The target is ribosomal RNA small subunit methyltransferase E from Peptoniphilaceae. Its site spans strands, loops and a little helix, mixing hydrophobic side chains with polar and charged ones.

Target sequence: MYRFFGKLIESDKKIILDKQNSHHFMRVLRISGNEEVEAVTESGIFKAIFENFDSENVVLQILNKVESEHESEVQLTLVQAILKSDKMEAAIKGAVEVGVAFINPLIAKRNVSDIDRKTDKKIDRWQKISEVAAKQSKRDYIPQVSYPIKIEDLEKFDGELIVCYENEEDLRFLDLDIKSKNIALVIGPEGGFEESEIDKLKSYGAHIISLGKRILRAETAAITASYHIINCLEGEK

The binder is a nanobody that starts as: QLQLVESGGGLVQAGGSMRLSCAASRNTINYYVGWHRQAPGKQRELVAKIFYGRPDYADSVKGRFTISRDNTKNTVYLQMNSLKVEDTAVYYCAAKEGVLAWSYWGQGTQVTVSS

Folding the sequences together gives this model.
């Protein structure tokens, strides 16, 4: 069954597809008016059928809601220190693909980005990257990319806080006895965290871990650590 | 800006039931949504929260309260059963983004449980 991303309209009775999904529906797949499809919306997944167009956009009539089936029970939030444009986008894309539930961009001391001047535009762009990655990987939800946070915002997090740190040589994720499925994974900027930042995160109860003996790029660490954590905790009883 | 509006509060006798509603200005599937309460002279406390479909409850309300979500109506509910006088409080709906503190708050709705 074909799957598309859309938005609920007309008091949640119908779904409108965006331009890319509408083009795919009509011109690439040439889906008939009688063919049922799945539509992923902000409120869940629906079975739906072609109804008409609103301008160039496909409008679908909802038939019924469908249960979520592609999402992990592990609630992993990626707390990603802001990276250079293409690297930040790569981190977001890969993290969404491997099952991350939420992305909090982080302002760290070694960030050199001029985020304050263009924050709204950068968040919109990052959210679009998340959306595209969710579509490509057939996620049942589109992970939100929030406004940037500071390290101090992590103090009140009520799950397991895990920090990847270049100077940690011994402790690895597999060495931890983590039972919670509510996890925050904190990844530093290209230049790493300052020791004062690590000390603060430790004071919040963070587990400081290594990702091995090789130096990973920040975006590689974000993707691989996210996958590793989700995979290790899935299926635990 | 995410806006939250509570409804459904009022007066109820002990042992009774009540359902609170939290209407959101947009979809909250990607938010933690929680019900907090503040009794007179007490600190505000979280009583229930939900993220995607996973609820979590304070011990004081387990088995009596149920949090649920209807994403098609952008609404989160708190079903309160077997109410006790000590459940009397102003109940607030709140939301947070990922690891952040609760930063979006409703105005509150009064729940009064009479003996």
């Amino acid at each position: 069954m074909y799957r598309f991303f859309g938005k609920l309209i007309e008091s949640d009775k119908k779904i409108i597809l965006d331009k890319q999904n509408s083009h795919h529906f009509m011109r690439v797949l040439r889906i008939s008016g009688n063919e049922e499809v799945e539509a992923v919306t902000e409120s869940g997944i629906f079975k739906a059928i072609f109804e008409n167009f609103d301008s160039e956009n496909v409008v679908l009539q909802i038939l019924n809601k469908v249960e979520s089936e592609h999402e992990s029970e592990v609630q992993l939030t990626l707390v990603q220190a802001i990276l250079k444009s293409d690297k930040m986008e790569a981190a977001i894309k890969g993290a969404v693909e491997v099952g991350v539930a939420f992305i909090n961009p982080l302002i760290a001391k070694r960030n050199v980005s001029d985020i304050d001047r263009k924050t709204d535009k950068k968040i919109d762009r990052w959210q679009k990257i998340s959306e595209v990655a969710a579509k490509q990987s057939k996620r049942d939800y589109i992970p939100q990319v929030s406004y940037p946070i500071k390290i101090e915002d992590l103090e009140k997090f009520d799950g397991e806080l895990i920090v990847c740190y270049e100077n940690e040589e011994d402790l690895r994720f597999l060495d931890l006895d983590i039972k919670s499925k509510n996890i925050a994974l904190v990844i530093g900027p290209e230049g790493g965290f300052e020791e004062s930042e690590i000390d603060k995160l430790k004071s919040y109860g963070a587990h400081i871990i290594s990702l091995g003996k090789r130096i990973l790029r920040a975006e590689t660490a974000a993707i691989t650590a996210s996958y590793h954590i989700i995979n290790c905790l899935e299926g635990e009883k | 800006q995410l806006q939250l509006v509570e409804s459904g509060g009022g007066l109820v006798q002990a042992g009774g039931s009540m359902r609170l509603s939290c209407a959101a200005s947009r979809n909250t599937i990607n938010y933690y949504v929680g019900w907090h309460r503040q009794a007179p002279g007490k600190q505000r406390e979280l009583v229930a929260k939900i993220f995607y479909g996973r609820p979590d409850y304070a011990d004081s309300v387990k088995g009596r309260f149920t949090i649920s979500r209807d994403n098609t109506k952008n609404t989160v509910y708190l079903q309160m059963n077997s109410l006790k006088v000590e459940d009397t409080a102003v109940y607030y709906c709140a939301a947070k983004e990922g690891v952040l503190a609760w930063s979006y708050w409703g105005q509150g709705t009064q729940v009064t449980v009479s003996s």

Every structure and binding effect described here is predicted by computation rather than measured. Numbering is sequential along each chain, with no antibody scheme. Each mutant is made from, and compared with, the best design so far, called the incumbent.

## Mutant 1: positions 31 and 99

With glutamine in place of Tyr31 and leucine in place of Val99, the predicted binding verdict is unfavorable. Tyr31, in CDR1, only grazes target Gln144. Val99, in CDR3, nestles among target Thr77, Val79, Leu154 and Phe157, and its backbone hydrogen-bonds to target Asn104. The mutant has no reliable placement. Disturbing the valine's fit is a plausible cause, but the two changes cannot be separated.

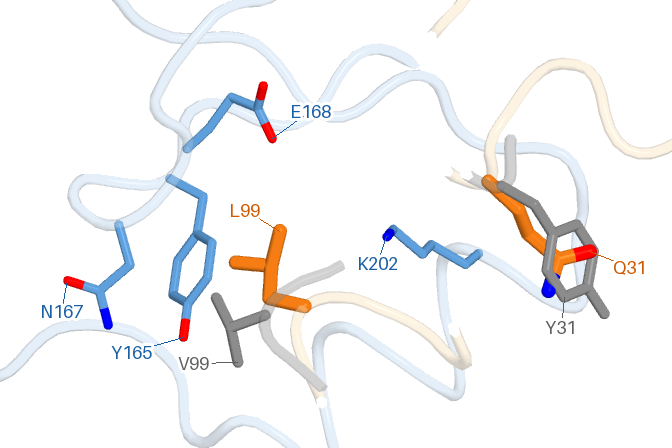
Glutamine in place of Tyr31 and leucine in place of Val99, with the old binder overlaid on the new pose, old side chains gray, new ones orange, and target Tyr165, Asn167, Glu168 and Lys202 blue. The close-ups each come from a single predicted structure, whose polar contacts are dashed; the text follows the consensus of the predictions, so the two can differ.

## Mutant 2: position 30

Tryptophan in place of Asn30 leaves the binder's predicted hold looser than the incumbent's. This CDR1 asparagine hydrogen-bonds to the backbone of target Ile142 and rests against target Gln144. A bulky indole may not fit there, though the mutant's pose is too uncertain to tell.

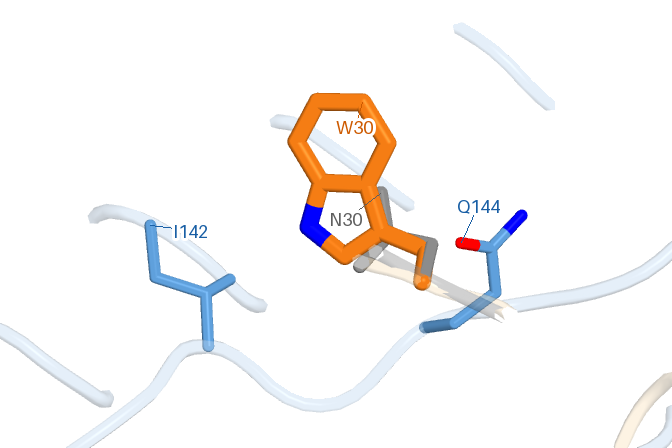
Tryptophan in place of Asn30, the old binder overlaid on the new pose, with target Ile142 and Gln144.

## Mutant 3: position 32

Tryptophan in place of Tyr32 brings a computed gain in complex formation. The CDR1 tyrosine hydrogen-bonds to target Asn182, whereas tryptophan lies against target Phe102. Contact between aromatic rings seems to be worth more here than the lost bond. This mutant becomes the incumbent.

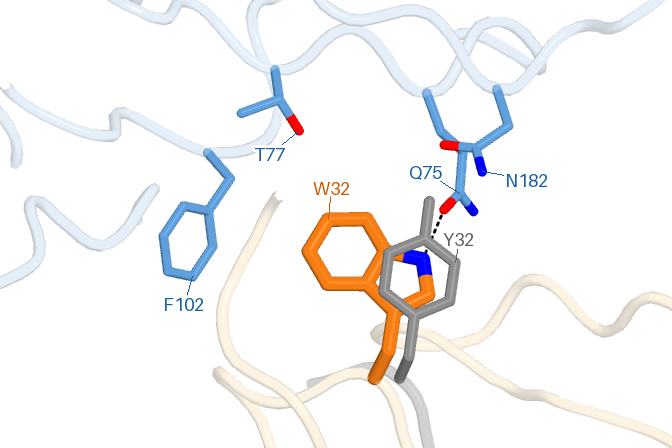
Tryptophan in place of Tyr32, with target Gln75, Thr77, Phe102 and Asn182.

## Mutant 4: position 30

For methionine in place of Asn30, the modelled binding verdict is unfavorable. In the current incumbent the asparagine simply leans on target Gln144, and methionine does the same, so the contacts do not explain the decline.

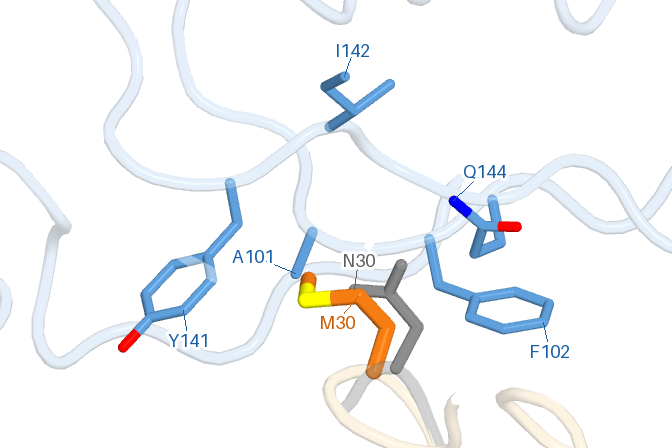
Methionine in place of Asn30, the old binder overlaid on the new pose, with target Tyr141, Ile142 and Gln144.

## Mutant 5: positions 30 and 100

Tyrosines in place of Asn30 and Leu100 leave the predicted hold far looser. In the incumbent, Asn30 touches target Gln144, and Leu100 of CDR3 sits against target Ile149 and Asp153. No dependable pose emerges for the mutant. Either ring could crowd its surroundings, so neither takes the blame alone.

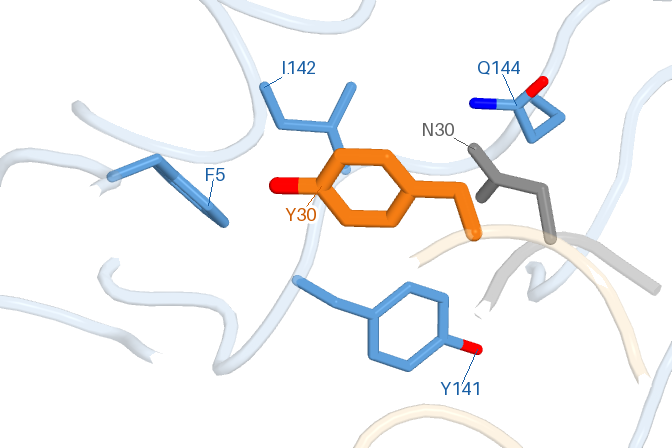
Tyrosine in place of Asn30, with target Phe5, Tyr141, Ile142 and Gln144.

## Mutant 6: position 97

Isoleucine in place of Glu97 causes a large predicted loss in complex formation. The CDR3 glutamate hydrogen-bonds to target Gln144, which a hydrocarbon side chain cannot do. That missing polar link is a likely cause, although the mutant cannot be positioned with confidence.

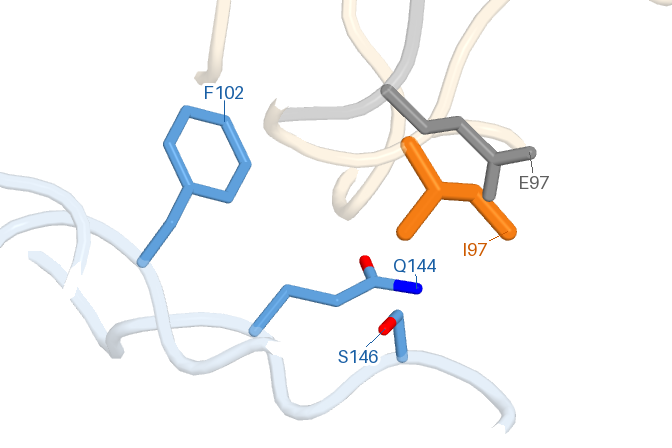
Isoleucine in place of Glu97, with target Phe102, Gln144 and Ser146.

## Mutant 7: position 52

With glutamate in place of Tyr52, the computed binding verdict is strongly unfavorable. The CDR2 tyrosine rests on target Tyr141, while the mutant's contacts are unresolved. Glutamate removes the ring and adds a negative charge, and either may suit this patch poorly.

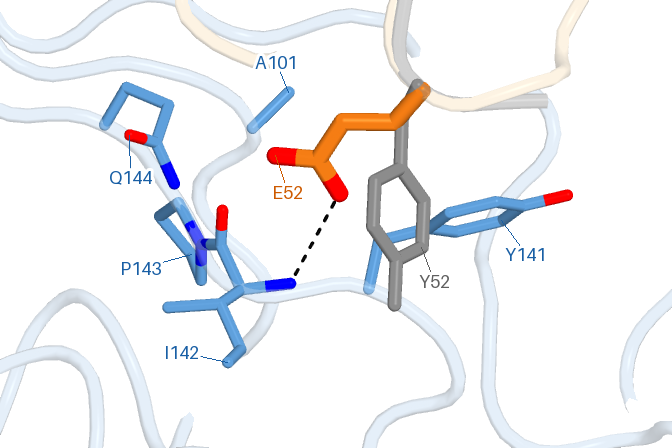
Glutamate in place of Tyr52, the old binder overlaid on the new pose, with target Ala101, Tyr141 and Pro143.

## Mutant 8: position 103

Aspartate in place of Ser103 loosens the binder's expected hold. Neither residue at this CDR3 position keeps steady contact with the target. A salt bridge appears elsewhere, between binder Lys96 and target Asp158, so the contacts leave the result unexplained. An added interaction does not guarantee a better design.

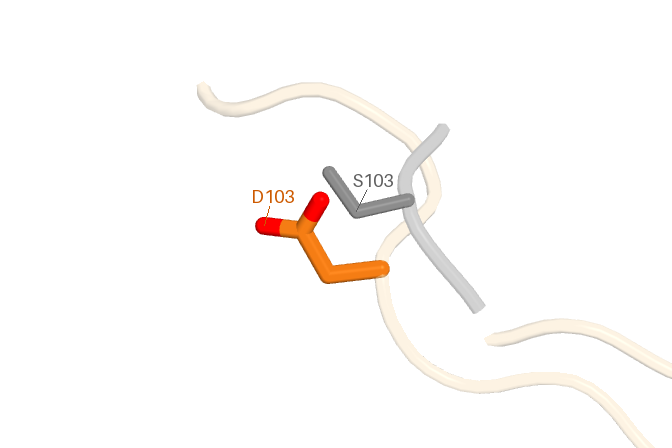
Aspartate in place of Ser103, with no target residue near enough to draw.

## Mutant 9: position 101

For lysine in place of the binder's Ala101, the modelled consequence for complex formation is a large loss. This CDR3 alanine just brushes target Lys156. A long, positive side chain could repel that lysine or run short of room, but without a trustworthy pose both ideas remain inferences.

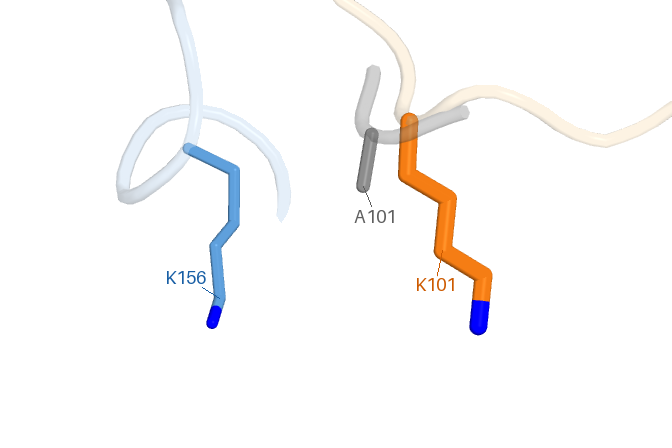
Lysine in place of binder Ala101, with target Lys156.

## Mutant 10: position 29

For proline in place of Ile29, the predicted binding verdict is strongly unfavorable. The isoleucine has no lasting target contact in the incumbent, yet the mutant lacks a clear binding pose. Proline restricts the backbone and removes its amide hydrogen, so it may distort CDR1 and displace the binder's Asn30 and Trp32.

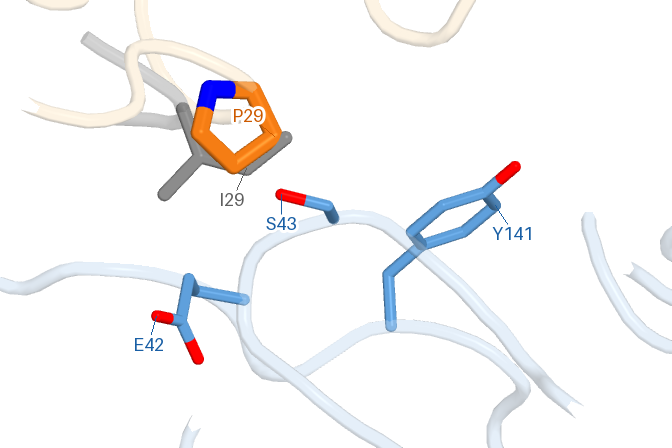
Proline in place of Ile29, with target Glu42, Ser43 and Tyr141.

## Mutant 11: positions 52 and 54

Arginine in place of Tyr52 and lysine in place of Arg54 leave the computed hold tighter. Arg52 keeps the tyrosine's contact with target Tyr141, adding a salt bridge to target Glu71 and a hydrogen bond to the backbone of target Ala101. It also comes close to the like charge of target Arg139.

Where Arg54 lies against target Glu73 and Gln75, Lys54 forms a salt bridge with that glutamate. Pairing CDR2 with this acidic loop probably outweighs the repulsion, though neither change is tested alone. Both pass into the incumbent.

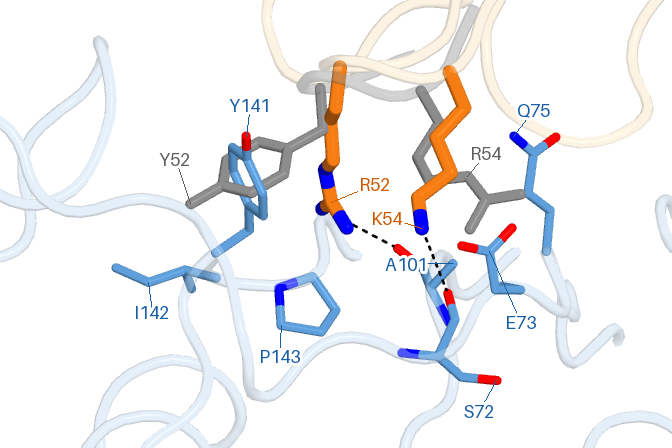
Arginine in place of Tyr52 and lysine in place of Arg54, with target Glu73, Gln75, Ala101 and Tyr141.

## Mutant 12: position 99

Histidine in place of Val99 brings a large computed loss in complex formation. Valine fills the mostly hydrophobic patch around target Thr77, Val79, Leu154 and Phe157, with its backbone bonded to target Asn104. The mutant's placement is uncertain, but histidine is presumably too large or too polar. A size limit would also fit the earlier mutant carrying leucine here.

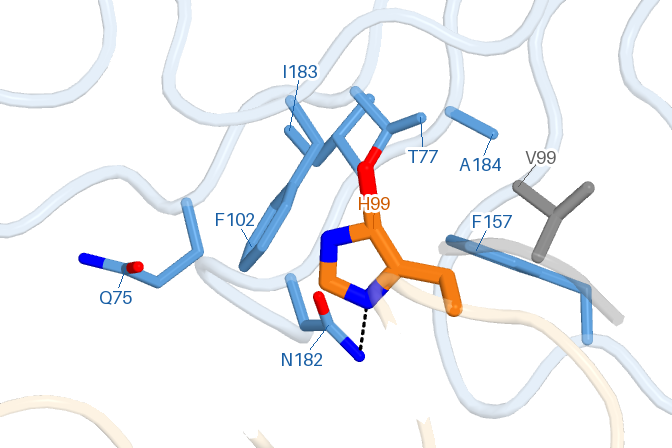
Histidine in place of Val99, with target Thr77, Phe102, Phe157 and Ala184.

## Mutant 13: position 102

With tyrosine in place of Trp102, the modelled binding verdict is favorable. Neither ring at this CDR3 position steadily touches the target, but binder Trp32 gains a hydrogen bond to target Gln75. The effect may be indirect, with the smaller ring letting the binder's loops settle differently. Tyr102 is carried forward.

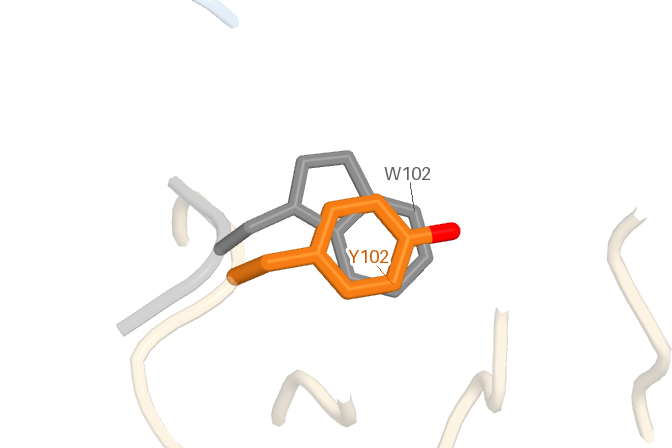
Tyrosine in place of Trp102, with no target residue near enough to draw.

## Mutant 14: position 53

Isoleucine in place of Gly53 tightens the predicted hold. The CDR2 glycine makes no sustained target contact, and isoleucine only skims target Tyr141. Elsewhere, the binder's framework Asn71 gains a hydrogen bond to the backbone of target Glu42. Since the direct contact is so light, the benefit may come from stiffening the loop. Ile53 joins the incumbent.

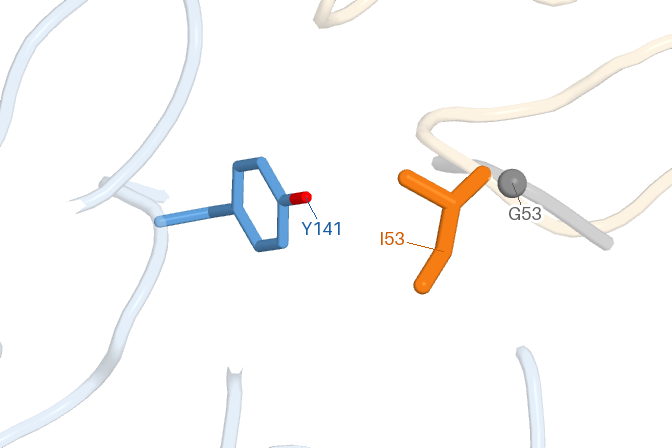
Isoleucine in place of Gly53, with target Tyr141.

## Mutant 15: positions 52 and 53

Tyrosine in place of Arg52 and threonine in place of Ile53 produce a large predicted loss in complex formation. Tyrosine lies against target Asp140 and Tyr141 but lacks arginine's links to target Glu71 and Ala101, and threonine loses the light touch on target Tyr141.

Binder Phe51 now meets target Tyr141, while binder Ile29 leaves it. Binder Asn30 loses the bond to target Ile142 seen in this incumbent, and binder Thr72 parts from target Asp12. Together the changes seem to shift the wider interface, and their separate shares are unknown.

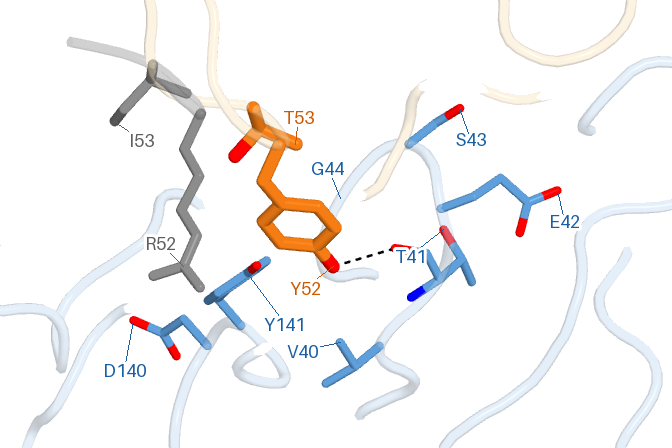
Tyrosine in place of Arg52 and threonine in place of Ile53, with target Glu42, Ser43, Asp140 and Tyr141.

## Mutant 16: position 30

For lysine in place of Asn30, the computed binding verdict is unfavorable. Lysine still touches target Gln144 but gives up the hydrogen bond to the backbone of target Ile142. Binder Ile29 gains contact with target Ser43, while binder Asn71 and Glu97 lose their bonds to target Glu42 and Gln144, respectively. The longer side chain appears to unsettle the surrounding polar contacts.

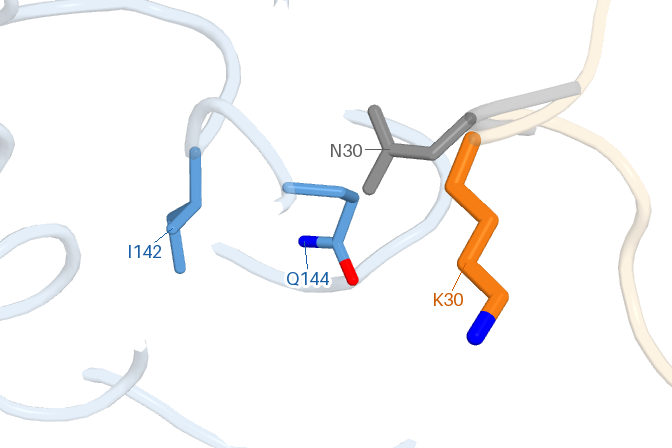
Lysine in place of Asn30, with target Ile142 and Gln144.

## What the target wants

The best design in the series is mutant 14, which carries Trp32, Arg52, Ile53, Lys54 and Tyr102. It is predicted to bind far better than the start, with a confidently modelled interface.

Final sequence: QLQLVESGGGLVQAGGSMRLSCAASRNTINYWVGWHRQAPGKQRELVAKIFRIKPDYADSVKGRFTISRDNTKNTVYLQMNSLKVEDTAVYYCAAKEGVLAYSYWGQGTQVTVSS

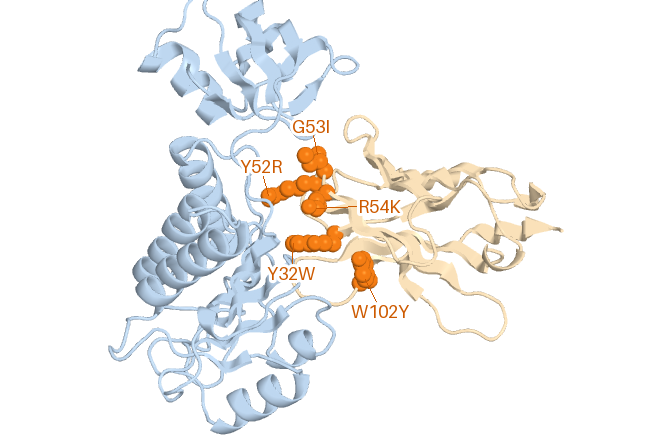
The whole final complex, with the target pale blue, the binder pale orange and the side chains that differ from the start as orange spheres.

In CDR3, the predictions favor a compact valine at 99 for the patch around target Val79 and Phe157, and a glutamate at 97 to hydrogen-bond with target Gln144. Leu100 covers target Ile149, though it is never varied alone. In CDR1, they favor tryptophan at 32 against target Phe102, and a short, polar asparagine at 30 over every larger residue tried.

In CDR2, they favor Arg52 and Lys54 as a pair facing the target's acidic loop, although only Arg52 remains among the final design's main contacts. Untested binder residues also carry the interface: Lys49 meets target Asp158, Phe51 meets target Gln75 and Ala101, and framework Asn71 and Thr72 reach target Glu42, Ser43 and Asp12. Ile53 and Tyr102 are favored despite little or no direct contact.

The predictions argue against extra bulk at binder positions 30 and 99, proline at 29, isoleucine at 97, acidic side chains at 52 or 103, and lysine at 101 beside the target's own Lys156.